The target is molybdenum cofactor cytidylyltransferase from an unclassified Sphingomonas.

Target sequence, possibly a single domain: MAAAGGIETIMVAAGRSRRMGAVNKLLLPVDGVPMVRHSAMLHLRIASPVSVVIGADDHAAADALAGLDIRLIANHDVDAGQQQSVRIGLAAADLNGRGLMIALADQPLLDAADLEALIAFFDAQGGTHICVPRHKGVRGNPVLFPTALIRPLRAEAGALSLRHFIDSHPEQMVWFEAGNDHFTRDIDTPEDVVRILGVAVSGD

Starting nanobody, numbered sequentially along the chain: QVQLVESGGGLVQAGGSLRLSCAASGFTLGNYYNAWYRQAPGKEREWVAAIWAGLDFTKYADSVKGRFTISRDNAKNTVYLQMNSLKPEDTAVYYCYVVGPDAYWGQGTQVTVSA

The two are predicted to dock like this:
Amino acid sequence: MAAAGGIETIMVAAGRSRRMGAVNKLLLPVDGVPMVRHSAMLHLRIASPVSVVIGADDHAAADALAGLDIRLIANHDVDAGQQQSVRIGLAAADLNGRGLMIALADQPLLDAADLEALIAFFDAQGGTHICVPRHKGVRGNPVLFPTALIRPLRAEAGALSLRHFIDSHPEQMVWFEAGNDHFTRDIDTPEDVVRILGVAVSGD
Amino acid sequence: QVQLVESGGGLVQAGGSLRLSCAASGFTLGNYYNAWYRQAPGKEREWVAAIWAGLDFTKYADSVKGRFTISRDNAKNTVYLQMNSLKPEDTAVYYCYVVGPDAYWGQGTQVTVSA
């Protein structure tokens, strides 16, 4: 399967869960496993290598990922925001394949068919455009980048934002119109846990 | 030393009841996520019920809805699972799981339901 061997994933999982109180959302169960592990296992089915960026002090998330064939990367400055985690992951990326997927760890409704559809769309565009998922006008994640576009960006130091790059280069991106809301539903609040994990855990 | 200790398991006939307890020591349960899991011989560990007291949040697996009730006693730092109308397929080791800044598993308590 040529398509699966050519995608690399960087999963950012270092964000603080301030709106989740004292609960580390990465450890909330999805189908009986911690959410961060569930998300990493998903990407291992469709990408190689898979890197997961966690907060340096998040030992519980590190433990939840133990034994997986992933690259675990520590972010020592989690207060600098998600962009810092992306920069750290990108600095360590191989970029040997055709595409780089920038993913979140808190989208438990995504499945392998969703990611395969995004990759197939990317390939149908010739593998030359940034593919951004969208559902009913709402932008989602993960975003799939051509390696050729990402490689020069890694060489730039400083405050590079991939979001800003996409917004500044609309001619190099295409929308992937998802047939479902899996790409746009993440867990950030306790209300999200009720709405999303109730479905994912119970099969309601 | 942080511990979760389950108790209250045992042998019971089908249709009977048991109440499991999960007592936390070394930390306060607070507004944490609390869940019960179970694992039958040769099967994967499965989620049974959860409570997140600060959110008035309780959820149950379809296989136990209406028969099991999860609850918490903050004064005793303990989570309970009341299991009524027990069936042989409820036979399993039951584990307590708590998520706060870290996650903790208990060591498990055996429940055996005879026909």

All structures and binding outcomes here are computed, not measured.

## Asn31 and Gly100

The binder's Asn31 in CDR1 grazes target Val23, and Gly100 in CDR3 makes a backbone-to-backbone hydrogen bond with target Asn24. What's the verdict on isoleucine in place of Asn31 and valine in place of Gly100?

Unfavorable: predicted binding is weaker, and the starting design stays. No reliable pose emerges. Branched valine may hinder the close backbone approach that glycine allows, though either swap could be responsible.

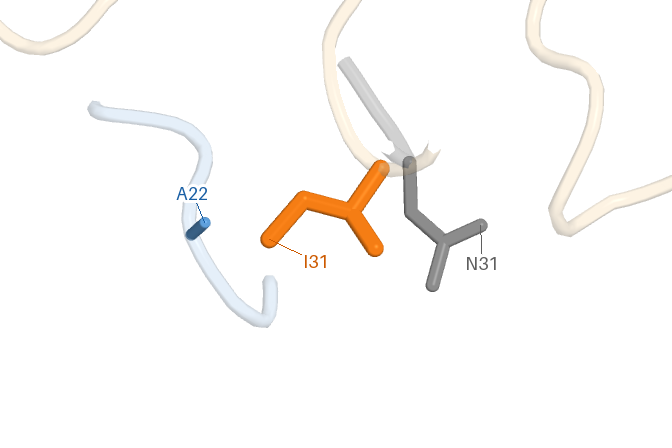
Isoleucine in place of Asn31 is overlaid on the earlier pose near target Ala22, with old side chains gray, new ones orange and target residues blue. Only one of the repeated predictions is pictured each time, with dashes for its possible hydrogen bonds; only those that persist from model to model count as bonds in the text.

## Leu55 and Gly100

Leu55 in CDR2 rests against target Pro190. Could you say whether phenylalanine in place of Leu55, with proline in place of the hydrogen-bonding Gly100, is favorable?

No, predicted binding falls, again without a dependable pose. Proline lacks an amide hydrogen and restricts the backbone, which may disrupt the pairing with target Asn24.

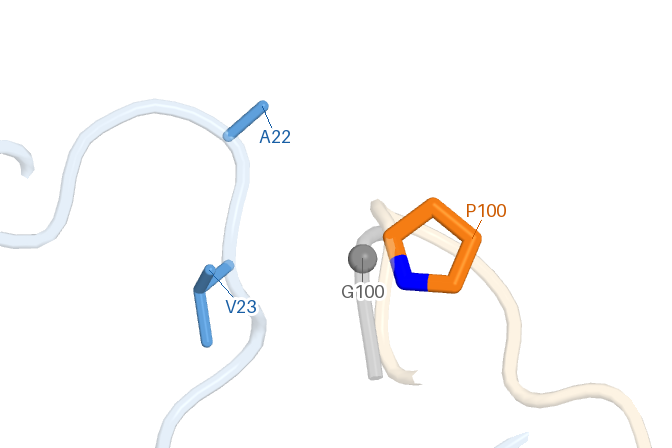
Proline in place of Gly100 is shown with target Ala22 and Val23.

## Tyr32, Tyr33 and Leu55

In CDR1, Tyr32 lies against target Ala22, and Tyr33 against target Leu28 and Pro29. Do alanine in place of Tyr32, phenylalanine in place of Tyr33 and tyrosine in place of Leu55, beside target Pro190, make the binder stickier?

Yes, far stickier in the prediction, and this becomes the running best. The pose shifts, and Ala32 only brushes target Val23. Phe33 keeps the old contacts and adds target Val193 and Leu197, a greasy patch that plausibly prefers a ring without a hydroxyl. Tyr55 meets target Met20 and Pro190 and hydrogen-bonds to the backbone of Arg19 and Gly21. The binder's Trp47, Phe57 and Val99 also gain contacts. No single swap can claim the improvement.

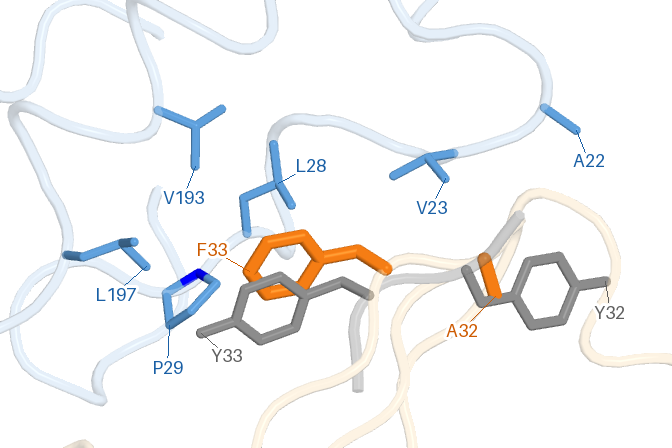
Phenylalanine in place of Tyr33 and alanine in place of Tyr32 appear with target Ala22, Val23, Leu28, Pro29, Val193 and Leu197.

## Trp52, Tyr55 and Asp102

Trp52 in CDR2 spans target Met20, Val23, Leu28 and Val193, Tyr55 holds its new contacts, and Asp102 in CDR3 touches target Ala60. Are methionine in place of Trp52, glutamate in place of Tyr55 and serine in place of Asp102 a help or a hindrance?

A hindrance to predicted binding. Met52 reaches target Pro190 but loses Met20 and Leu28, Glu55 finds no stable partner, and Ser102 makes only glancing contact. Losing two aromatic rings probably leaves nonpolar surface uncovered.

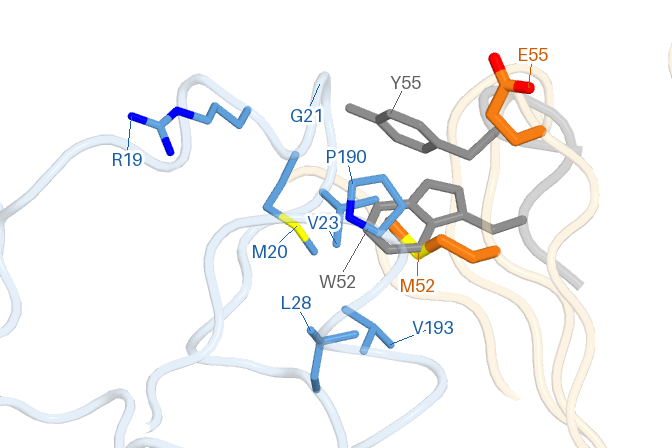
Methionine in place of Trp52 and glutamate in place of Tyr55 appear with target residues including Met20, Leu28 and Pro190.

## Gly100 and Pro101

Next to Gly100 and its backbone bond, Pro101 skims target Ala22, Asn24 and Leu27. With proline in place of Gly100 and glutamate in place of Pro101, should we expect improvement?

No, expect a steep decline. The binder finds no convincing pose, perhaps because moving the proline reshapes CDR3.

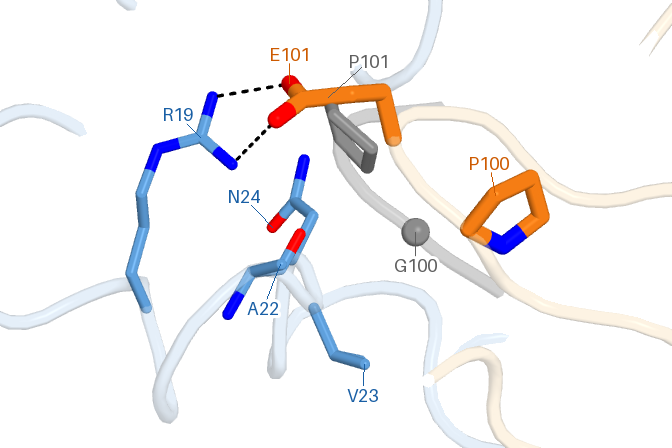
Proline in place of Gly100 and glutamate in place of Pro101 appear with target Arg19, Ala22, Val23 and Asn24.

## Val99 and Asp102

In CDR3, Val99 nestles among target Val23, Leu27 and Leu28, while Asp102 touches target Ala60. What's the verdict on phenylalanine in place of both?

Unfavorable: predicted binding is much weaker, with no trustworthy pose. A ring may simply be too large for the space valine fills.

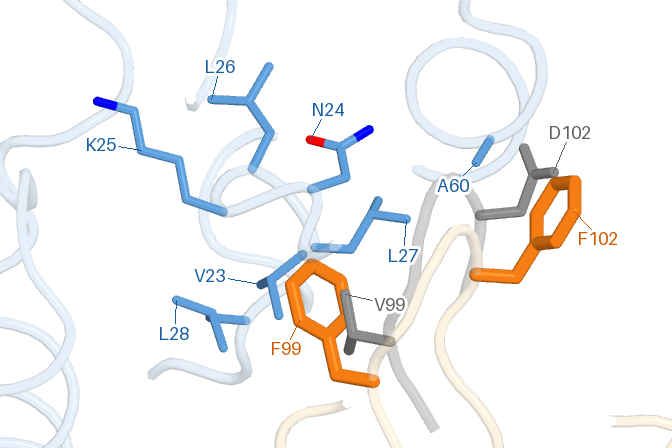
Phenylalanines in place of Val99 and Asp102 appear with target Val23 through Leu28 and Ala60.

## Asn31 and Lys59

Asn31 grazes target Val23, and Lys59 in CDR2 leans on target Val194. Would aspartate in place of Asn31 and proline in place of Lys59 be favorable?

Yes, predicted binding improves, and both swaps join the running best. Asp31 lightly touches target Ala22 and Val23, and Pro59 keeps the Val194 contact. Proline might steady the backbone, but the contacts change too little to explain the gain.

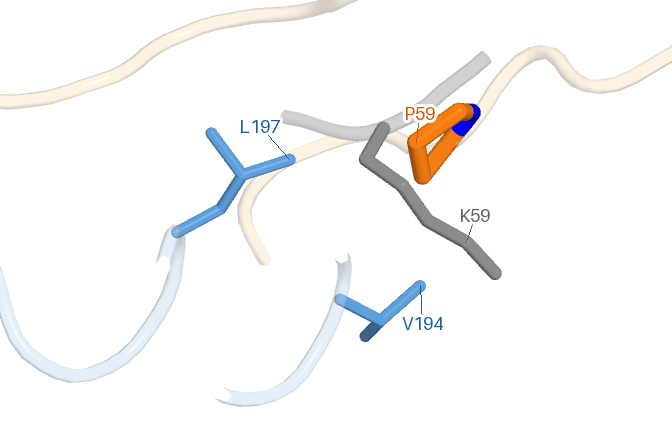
Proline in place of Lys59 is shown with target Val194 and Leu197.

## Ala32 and Tyr55

Ala32 brushes target Val23, and Tyr55 now rests on target Pro190. Do proline in place of Ala32 and isoleucine in place of Tyr55 make the binder stickier?

No, it is predicted to be less sticky. Both new residues keep the same partners, so the contacts offer no explanation. A flat ring may suit target Pro190 better, or proline may strain CDR1.

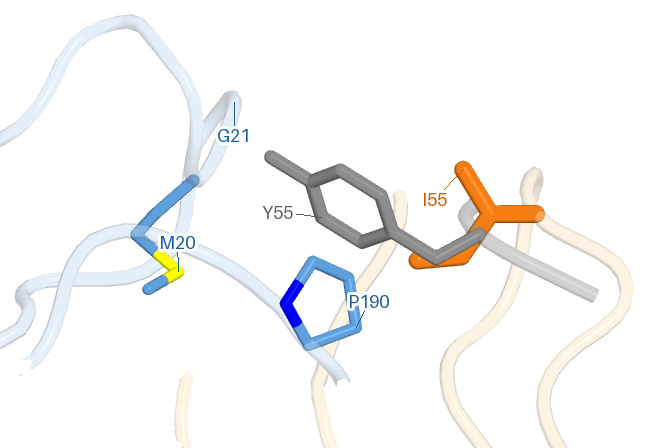
Isoleucine in place of Tyr55 is shown with target Met20, Gly21 and Pro190.

## Tyr55, Pro59 and Asp102

These binder residues touch target Pro190, Val194 and Ala60, respectively. Do glutamate in place of Tyr55, lysine in place of Pro59 and arginine in place of Asp102 help or hinder?

They greatly hinder predicted binding. Lys59 moves to target Leu197 and hydrogen-bonds to its backbone, and Arg102 stays on target Ala60. However, Glu55 makes no lasting contact, and the binder's Tyr97 loses target Pro29. Charged groups are probably poor substitutes on this nonpolar surface.

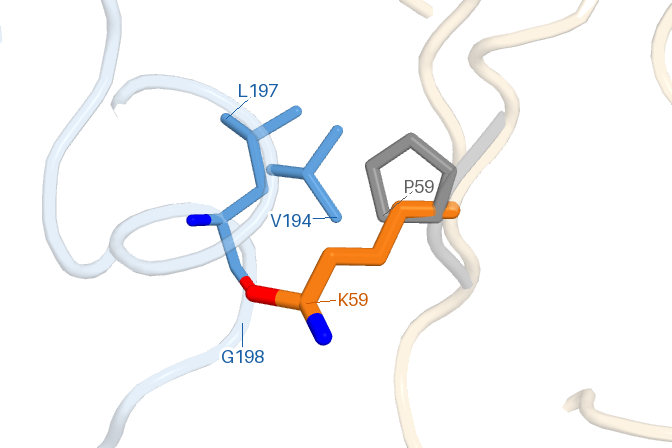
Lysine in place of Pro59 is shown near target Val194, Leu197 and Gly198, with the old binder overlaid on the new pose.

## Tyr55 and Ala103

Tyr55 covers target Pro190, and Ala103 in CDR3 sits against target Leu27. Should we expect improvement from glycine in place of Tyr55 and serine in place of Ala103?

No, expect a large decline. Gly55 has no side chain to reach the target, while Ser103 keeps its contact but brings a hydroxyl toward a leucine. Both could weaken hydrophobic packing.

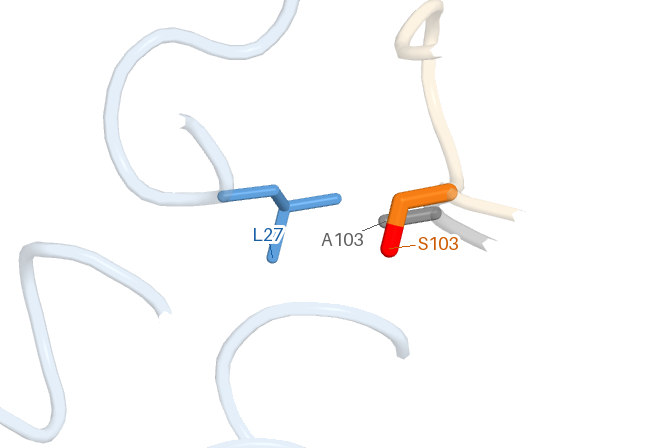
Serine in place of Ala103 is shown with target Leu27.

## Gly100 and Ala103

Gly100 bonds to target Asn24, and Ala103 meets target Leu27. What's the verdict on asparagine in place of Gly100 and valine in place of Ala103?

Unfavorable: much weaker binding is predicted. Val103 still touches target Leu27, but the backbone bond disappears and Asp102 leaves target Ala60. Extra bulk likely displaces CDR3, outweighing new contacts made by Tyr55.

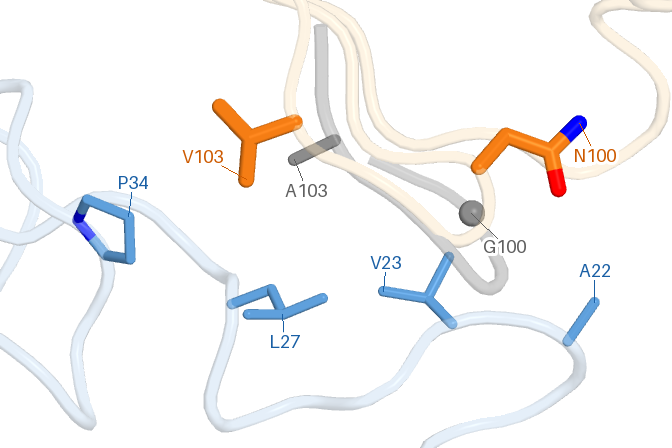
Asparagine in place of Gly100 and valine in place of Ala103 appear with target Ala22, Val23, Leu27 and Pro34.

## Phe57, Pro59 and Val99

Phe57 in CDR2 bridges target Pro190 and Val194, Pro59 touches Val194 too, and Val99 meets target Val23 and Leu27. Are leucine in place of Phe57, isoleucine in place of Pro59 and leucine in place of Val99 favorable?

No, predicted binding drops sharply. Leu57 loses target Pro190, Ile59 keeps Val194, and Leu99 adds Leu28. All three remain nonpolar, so shape seems to matter beyond greasiness.

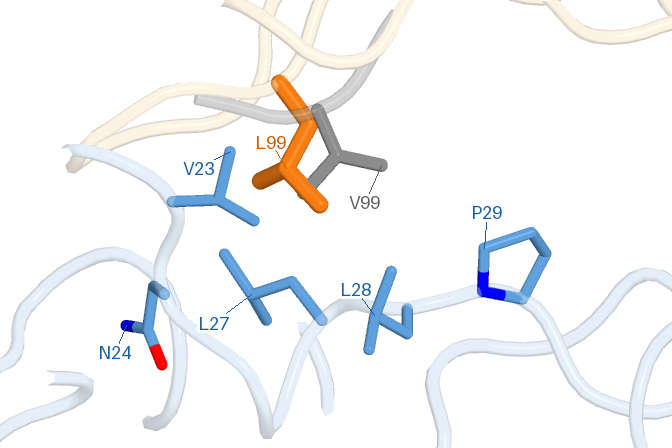
Leucine in place of Val99 is shown with target Val23, Asn24, Leu27, Leu28 and Pro29.

## Asn34 and Asp102

Asn34 in CDR1 has no lasting target contact, and Asp102 touches target Ala60. Do methionine in place of Asn34 and serine in place of Asp102 make the binder stickier?

Yes, it is predicted to be stickier, and both enter the running best. Met34 also stays clear of the target, and Ser102 just grazes target Leu27 and Ala60. The contacts don't explain the gain. Methionine may support the fold, or shedding a charge may help. Serine's earlier appearance in a losing design shows how companion swaps can cloud a verdict.

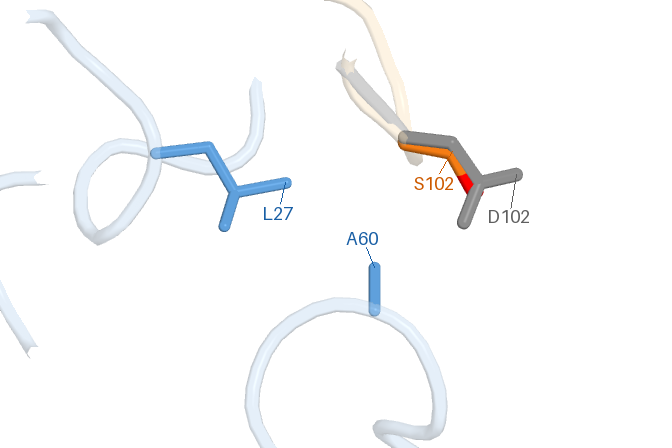
Serine in place of Asp102 is shown with target Leu27 and Ala60.

## Val99 and Gly100

Val99 lies against target Val23 and Leu27, and Gly100 bonds to target Asn24. Are threonine in place of Val99 and serine in place of Gly100 a help or a hindrance?

A major hindrance to predicted binding. Thr99 trades target Val23 for Leu28, Ser100 loses the backbone bond, and Ala103 slips off target Leu27. Even small polar changes appear to unseat this loop.

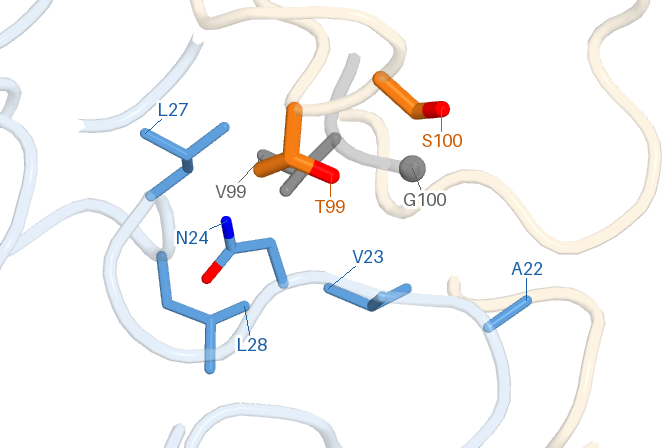
Threonine in place of Val99 and serine in place of Gly100 appear with target Ala22, Val23, Asn24, Leu27 and Leu28.

## Trp52 and Pro59

Trp52 reaches target Met20, Val23, Leu28, Pro190 and Val193, and Pro59 touches target Val194. With tyrosine in place of Trp52 and lysine in place of Pro59, should we expect improvement?

No, expect a marked decline. Lys59 retains its partner. Tyr52 hydrogen-bonds to the backbone of target Met20 but loses Leu28 and Val193, suggesting that one bond cannot replace tryptophan's breadth.

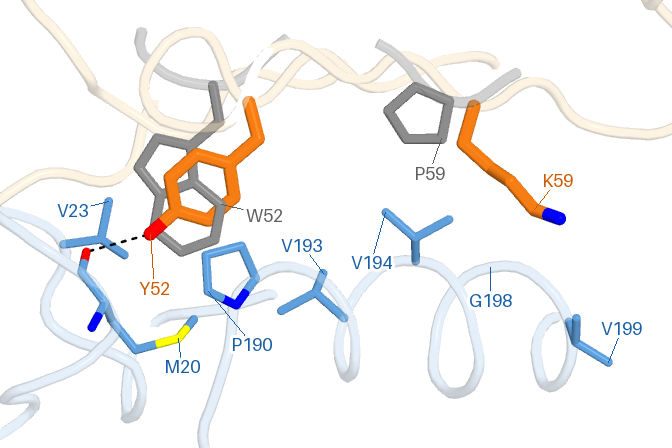
Tyrosine in place of Trp52 and lysine in place of Pro59 appear with target residues including Met20, Val23, Val193 and Val194.

## What the predictions favor

The best design overall carries Asp31, Ala32, Phe33, Met34, Tyr55, Pro59 and Ser102. It has a confidently modelled interface and is predicted to bind far better than the start.

Final sequence: QVQLVESGGGLVQAGGSLRLSCAASGFTLGDAFMAWYRQAPGKEREWVAAIWAGYDFTPYADSVKGRFTISRDNAKNTVYLQMNSLKPEDTAVYYCYVVGPSAYWGQGTQVTVSA

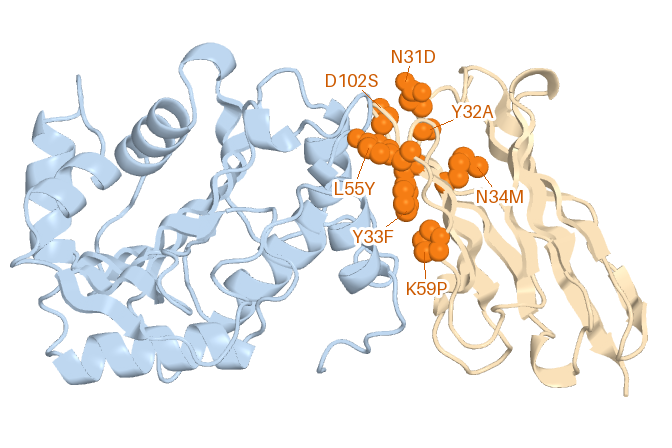
The final complex shows the target in pale blue, the binder in pale orange and side chains that differ from the start as orange spheres.

The predictions favor aromatic rings over the target's nonpolar surface. The binder's Phe33 and Trp52 bridge the target's Met20–Pro29 stretch and its Pro190–Leu197 helical region, while Tyr55, Phe57 and Pro59 cover target Pro190 and Val194. Framework residues Tyr37 and Trp47 add packing on target Pro29 and Leu197, respectively.

In CDR3 they favor a close fit: compact, nonpolar Val99 and Ala103 against target Leu27, Tyr97 hydrogen-bonded to that residue's backbone, and Gly100 paired with target Asn24.

Although the swaps always come in groups, the predictions consistently argue against replacing binder Gly100, enlarging Val99 or making it polar, shrinking Trp52, and giving up the ring of Tyr55.